Minibinder variants against C. elegans epac-1

The target is Rap guanine nucleotide exchange factor 1 (epac-1) from Caenorhabditis elegans.

Target sequence: CGYSVMAGKAEKILEYVLETRIDALGDDISELDVFVEDFILTHDAFMPDNTVCNFLKSYYFRTPYRATRDSITDSCTEEVRCKRRVVQFVYVWCSLLRVNFFLNPVTNSFVEELFCHVIDDRKRLGGMEDILTRIGSIR

Starting binder sequence: DPEEWIKLWEEALRLDPEDPYALMRLAGAYLSKGQHDRALDVLEKALSIDPDDPYVWYFMGYVYHRMGRLEKAAEHFERAVELAPDDELYLKFLARVYEELGRKEEAEKLYRRARELK

Backbone model:
């Protein structure tokens, strides 16, 4: 059956995917996650590609919280974790959609934009090498 | 709005009936509404255009899996694996369905193959 999803609800779903389902996959997409697969294959109906990309960009630049100020390492780790989540999501996205991901100019140009942001962030943040490798492999 | 997305891709297909991108997006839109038969109809058209596209076979397998038609899902995933035998993700889709069918030994062989490709 079908359902309507408001833009705010769609963003909450994607946030859940990033923080729960993508984190559970870690660096290895070899384990399938039905929720992530379903979102990627069907999101067009309730969250257009440009809306997904805009949310991912916003999420990429988060500096999540000051609640872990007990450790400077925890603060930097959380910022890099947000970036890792976005790049990992995009990797899964293109892996499932294959050529259709790259034929879409919105998603194709987003990869290039994201690549540039990762390069810039590597200049100031440690722990970005795995992220740079992953985004480079999508290109 | 799912209905507006369906209309968009239907209009794109009216202008270019064999556009593989529009066919796949329309199939996804029907799947999101639970309209599995309509999704399969669109994917069958995509298959008639390129019967050796493993992605179309995989997507049909996915739709059958969502319908609970596990034997049909396996058949379509098997074709995707045949067409792209070194694709880690297609192997894992098939393995998951084999597990659900109780064919654990066959599933494990596929999972092992997928791990060896990394």
């Amino acid at each position: 059956c079908g359902y309507s999803v408001m833009a705010g609800k769609a963003e909450k779903i994607l946030e859940y995917v990033l923080e729960t389902r993508i984190d559970a996959l870690g660096d290895d997409i070899s384990e399938l996650d039905v929720f992530v697969e379903d979102f990627i294959l069907t999101h067009d109906a309730f969250m257009p590609d440009n809306t997904v990309c805009n949310f991912l960009k916003s999420y990429y630049f988060r500096t999540p919280y000051r609640a872990t100020r007990d450790s400077i390492t925890d603060s930097c780790t959380e910022e890099v974790r947000c970036k890792r989540r976005v790049v990992q999501f995009v990797y899964v996205w293109c892996s499932l959609l294959r050529v259709n991901f790259f034929l879409n100019p919105v998603t194709n140009s987003f990869v290039e934009e994201l690549f540039c942001h990762v390069i810039d962030d590597r200049k100031r943040l440690g722990g970005m090498e795995d992220i740079l490798t992953r985004i480079g492999s999508i290109r | 709005d799912p209905e507006e997305w369906i209309k968009l891709w239907e209009e794109a297909l009216r202008l270019d009936p064999e556009d593989p991108y529009a066919l796949m997006r329309l199939a996804g839109a029907y799947l999101s509404k639970g309209q599995h038969d309509r999704a399969l109809d669109v994917l069958e058209k995509a298959l008639s255009i390129d019967p050796d596209d493993p992605y179309v076979w995989y997507f049909m397998g996915y739709v059958y899996h969502r319908m609970g038609r596990l034997e049909k899902a396996a058949e379509h995933f098997e074709r995707a694996v045949e067409l792209a035998p070194d694709d880690e993700l297609y192997l894992k889709f098939l393995a998951r369905v084999y597990e659900e069918l109780g064919r654990k030994e066959e599933a494990e062989k596929l999972y092992r193959r997928a791990r060896e490709l990394k």

Every structure and every effect on binding described here is a computed judgment of the interface, not a measurement.

1. Binder S32 sits in helix 2, and its contacts are unknown because the starting design cannot be placed reliably on the target. What does S32->Q do to the interaction? Prediction: It loosens the interaction. The glutamine variant has no dependable placement either, so contacts cannot explain the decline. The starting design remains the baseline, the best design so far.

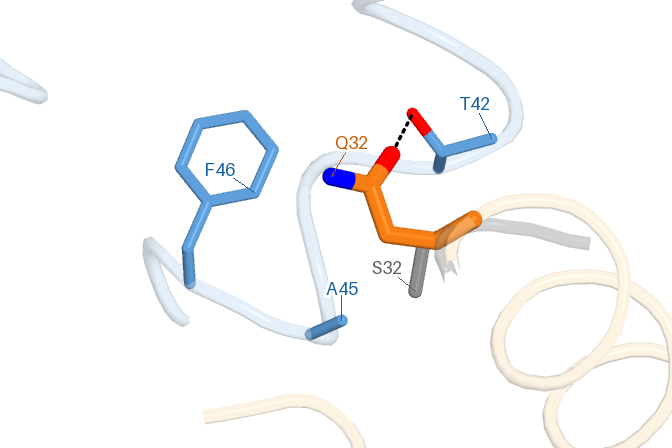
Binder S32->Q near target T42, A45 and F46, with the old side chain in gray, the new one in orange and target residues in blue. In every panel, a dashed line is a polar contact in that particular model; some don't hold up in repeat predictions, and the text doesn't count them.

2. The mutation S32->G removes the side chain of the same serine, whose partners are uncertain. Does binding to the target get worse or better? Prediction: Better, most likely. The binder now takes up a defined position, with G32 just grazing target T42 and A45. Losing the hydroxyl may help helix 2 settle there, though such faint contacts leave the cause open. S32->G enters the baseline.

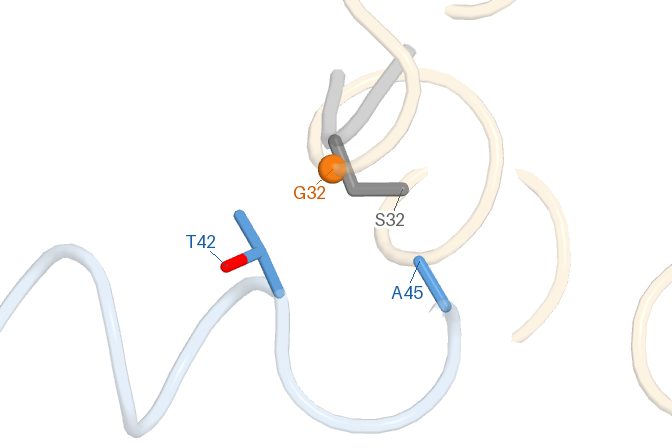
Binder S32->G with target T42 and A45.

3. Binder W5, in helix 1, rests against target P48. If W5->I goes into the binder, is the complex more or less stable? Prediction: About equally stable. Isoleucine lies against target D44 instead. Elsewhere, binder E88 and K92 lose hydrogen bonds to target S30, while binder L89 and K92 gain packing around target I29 and S30. These exchanges may cancel out, and the baseline keeps W5.

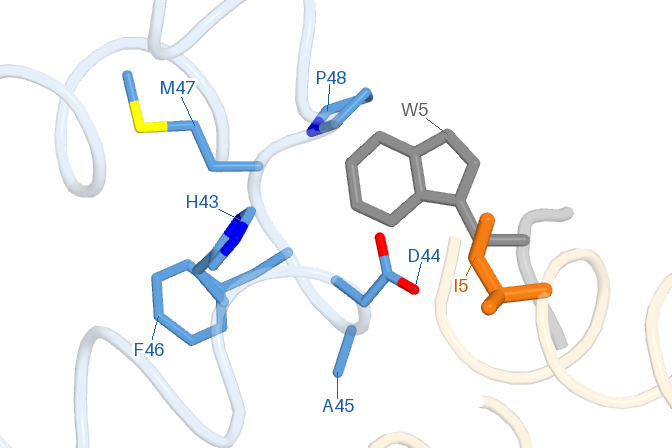
Binder W5->I beside the target stretch from H43 to P48.

4. Binder L89, in helix 6, nestles against target L32, L96 and R98. Is it true or false that the L89->E variant and the baseline bind about equally? Prediction: False; the variant binds far worse. It no longer has a reliable position on the target. The likely reason is the cost of burying a carboxylate beside two leucines, which the nearby arginine apparently cannot repay. L89 stays.

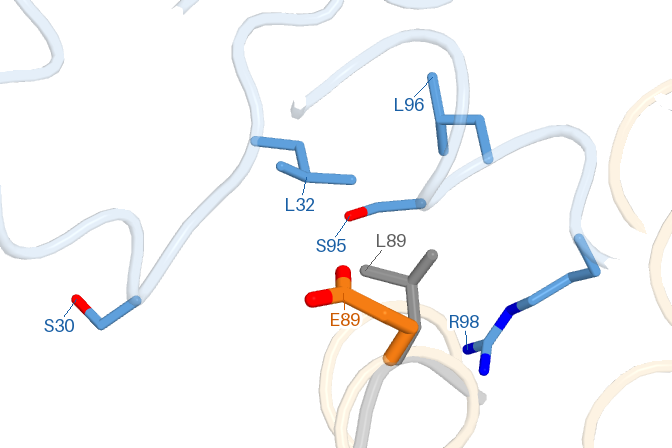
Binder L89->E with target S30, L32, S95, L96 and R98.

5. Binder G28, in helix 2, makes only glancing contact with target L41 and T42. What does G28->R do to the interaction? Prediction: It tightens the interaction. Arginine forms a salt bridge with target D44, donates a hydrogen bond to the backbone of target I40 and leans on target L97. Its long, positively charged side chain probably spans a gap to partners that glycine cannot reach. G28->R is carried forward.

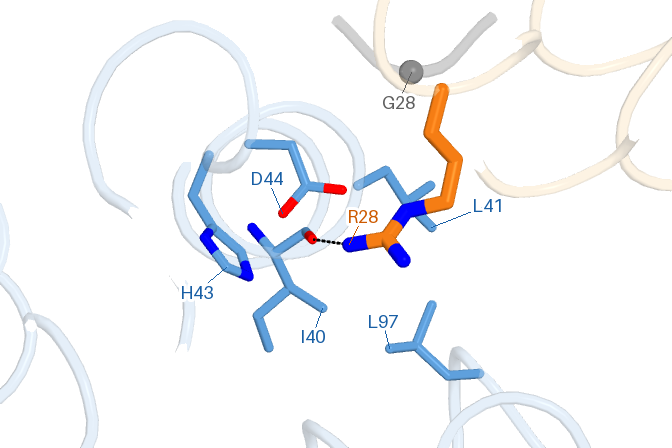
Binder G28->R with target I40, L41, H43, D44 and L97.

6. Binder H65, in helix 4, has no lasting contact with the target. Does binding get worse or better with H65->Y? Prediction: Most likely neither. Tyrosine only brushes target V34. Among other shifts, binder K92 gains a salt bridge with target D28, and binder W5 loses its packing against target D44. The ring seems to bury too little surface to matter, and the mutation is set aside.

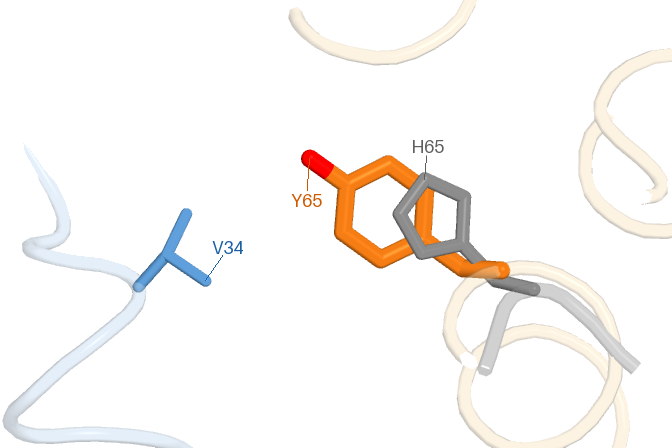
Binder H65->Y with target V34.

7. Binder D87, in a loop, forms a salt bridge with target R98. With D87->E in the binder, is the complex more or less stable? Prediction: About equally stable. Glutamate makes the same bridge, although packing is lost between binder L89 and target R98 and between binder K92 and target S30. Either acid appears able to reach the flexible arginine. The baseline keeps D87.

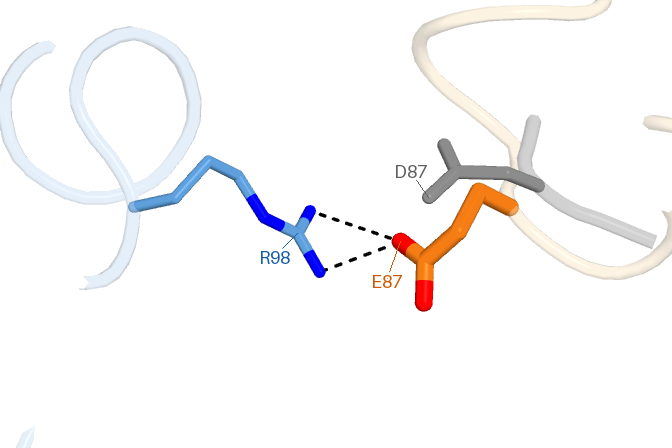
Binder D87->E with target R98.

8. This step returns to binder H65, which lacks a steady target partner. Is it true or false that the H65->R variant and the baseline bind about equally? Prediction: False; the variant binds slightly better. Like tyrosine, arginine merely skims target V34, so the contacts do not explain the difference. Longer-range attraction to acidic target residues such as D33 and D38 is one possibility. H65->R joins the baseline.

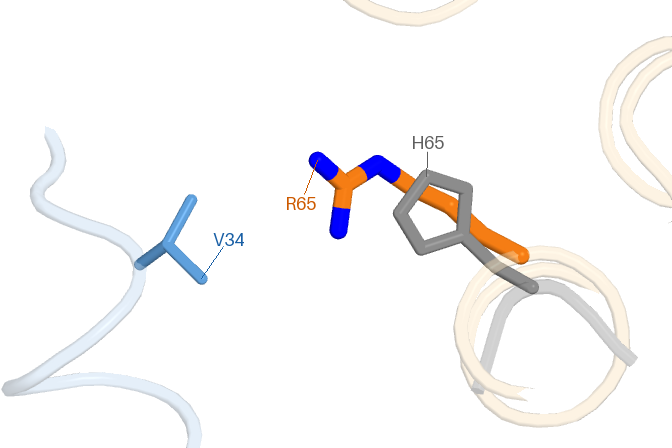
Binder H65->R with target V34.

9. Binder F93, in helix 6, lies against target L32, E37 and L96. What does F93->Y do to the interaction? Prediction: Nothing notable; the interaction holds. Tyrosine still meets target L32 and E37 and adds a hydrogen bond to the latter, but it leaves target L96. Binder Y62 also loses contacts with target E37 and the D38 backbone. The new bond may only make up for such losses, and F93 stays.

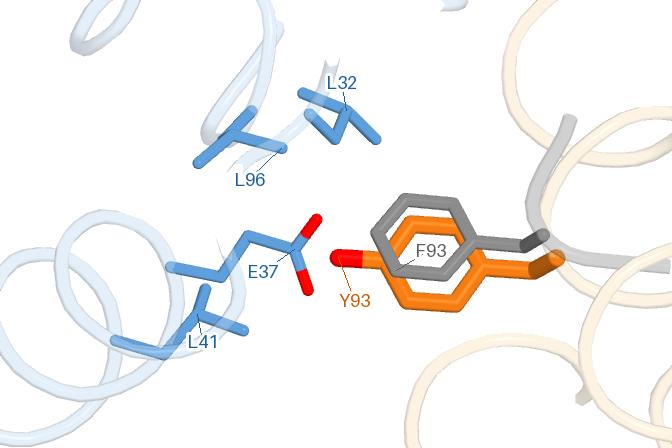
Binder F93->Y with target L32, E37, L41 and L96.

10. Binder Y58, in helix 4, lightly touches target L41 and L96. Binder K92, in helix 6, rests on target S30 and hydrogen-bonds to its side chain and backbone. Does binding get worse or better with Y58->M + K92->Y? Prediction: Most likely neither. Methionine finds no steady partner, and the new tyrosine lies against target S30 without the hydrogen bonds. Fresh contacts, from binder D1 and W5 to target A45 and from binder Y55 to target L96, may compensate. The effects of the two mutations cannot be separated, and neither is kept.

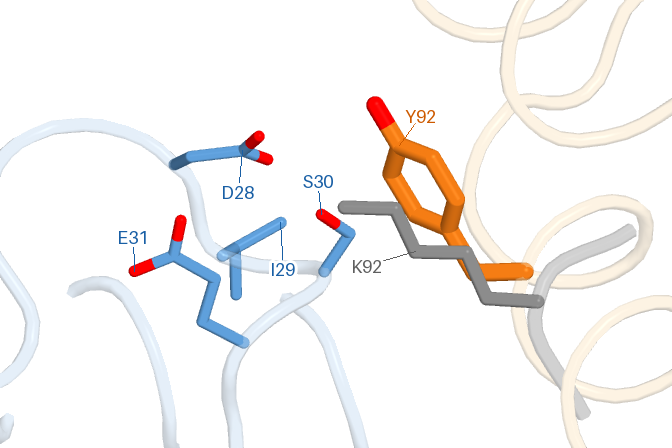
Binder K92->Y with target D28, I29, S30 and E31.

11. Binder M24, in helix 2, sits against target N100, while binder Y58 grazes target L41 and L96. If M24->W + Y58->W goes in, is the complex more or less stable? Prediction: More stable. Binder W24 covers target L97 as well as N100, and binder W58 packs against both leucines that the tyrosine only skims. The broad rings probably bury more hydrophobic surface, outweighing losses that include a salt bridge between binder R25 and target D49. Neither mutation can be credited alone, and both enter the baseline.

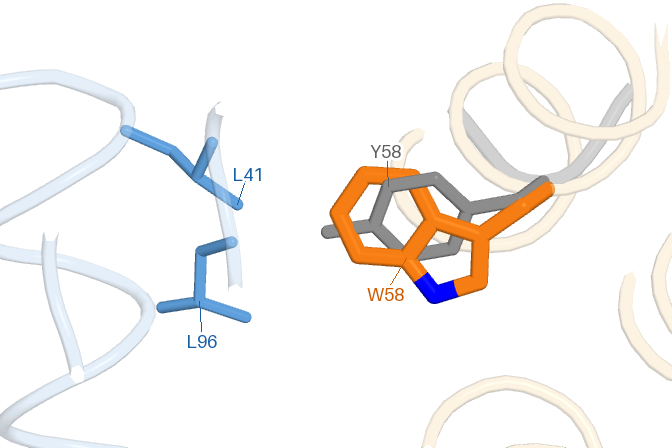
Binder Y58->W with target L41 and L96.

12. Binder E88, in helix 6, hydrogen-bonds to target S30. Is it true or false that the E88->Y variant and the baseline bind about equally? Prediction: True, about equally. Tyrosine replaces the hydrogen bond with packing against the same serine. Binder W5 gains packing elsewhere, while binder P2, F59 and R66 lose some. This target loop seems to accept either a polar or an aromatic neighbor. E88 stays.

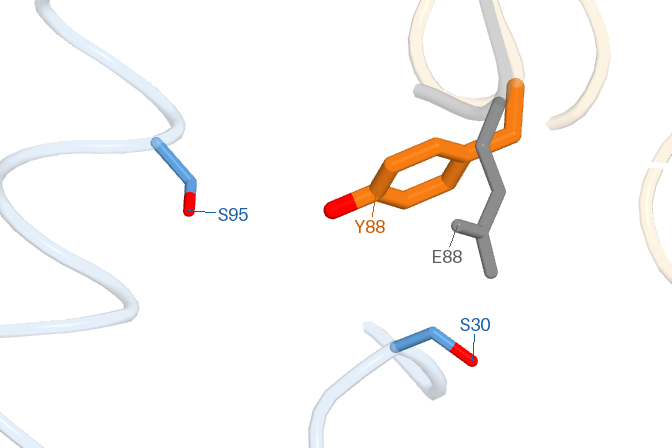
Binder E88->Y with target S30 and S95.

13. Binder G32 has only faint contact with target T42 and A45. What does G32->F do to the interaction? Prediction: Nothing notable; the interaction holds. The ring packs against target T42, A45 and F46, but other contacts lapse, including the hydrogen bond from binder R28 to target H43. Since phenylalanine fits, size alone cannot explain why serine and glutamine fare worse than glycine. The patch may instead disfavor polar side chains. The baseline keeps G32.

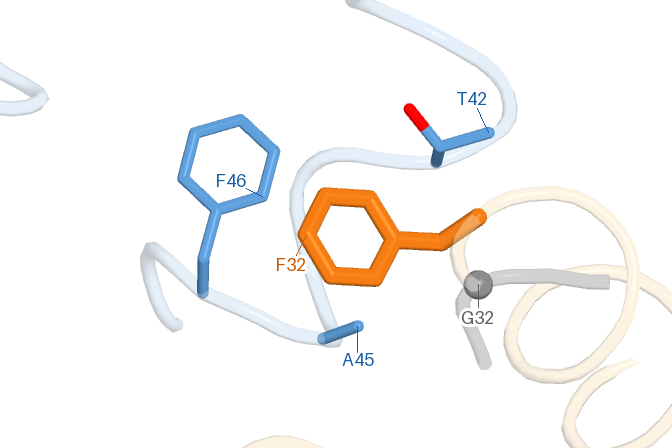
Binder G32->F with target T42, A45 and F46.

14. Binder Y21, in helix 2, leans on target N100 and L103. Does binding get worse or better with Y21->H? Prediction: Most likely neither. Histidine keeps both contacts and adds a hydrogen bond to target N100. Farther away, binder R25 regains its salt bridge with target D49, and binder E88 loses its bond to target S30. Either ring seems adequate, perhaps because the added bond largely replaces one made to water. Y21 stays.

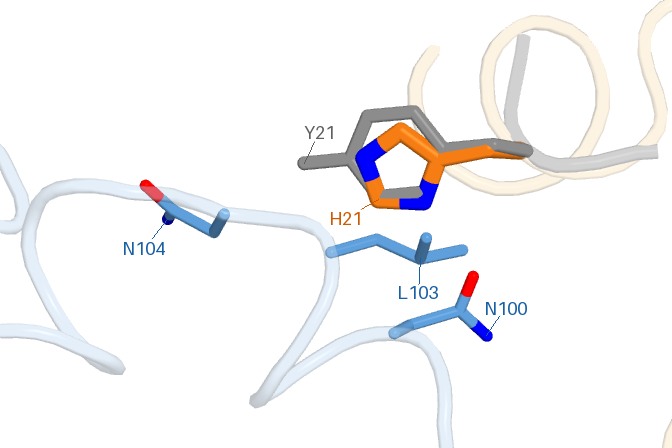
Binder Y21->H with target N100, L103 and N104.

The best design overall carries M24->W + G28->R + S32->G + Y58->W + H65->R. It is predicted to bind far better than the starting design, and its interface is modelled with confidence.

Final binder sequence: DPEEWIKLWEEALRLDPEDPYALWRLARAYLGKGQHDRALDVLEKALSIDPDDPYVWWFMGYVYRRMGRLEKAAEHFERAVELAPDDELYLKFLARVYEELGRKEEAEKLYRRARELK

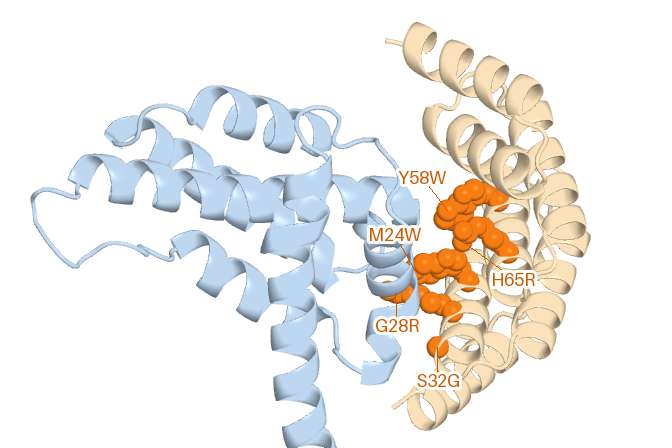
The whole final complex, with the target in pale blue, the binder in pale orange and the side chains that differ from the start as orange spheres.

Against this target, the predictions favor a binder that covers the target leucines L32, L41, L96 and L97 with hydrophobic side chains. Binder L89 and F93 do this from helix 6, joined by W58 and F59 from helix 4 and W24 from helix 2. The support for these two tryptophans applies to them as a pair.

Around that core, the predictions favor complementary charges. The clearest case is arginine at binder position 28, which reaches target D44 and the nearby backbone. Binder R66 and R96 pair with target D38 and E37 respectively, though neither is varied here, and either acid at binder position 87 suits target R98. Arginine at binder position 65 brings a slight predicted gain, and glycine or phenylalanine serves at position 32. Binder positions 5, 21, 88 and 93 tolerate the alternatives tried, so an added contact does not guarantee stronger predicted binding.

The predictions argue against serine or glutamine at binder position 32 and, most strongly, against placing glutamate among the target's leucines at binder position 89.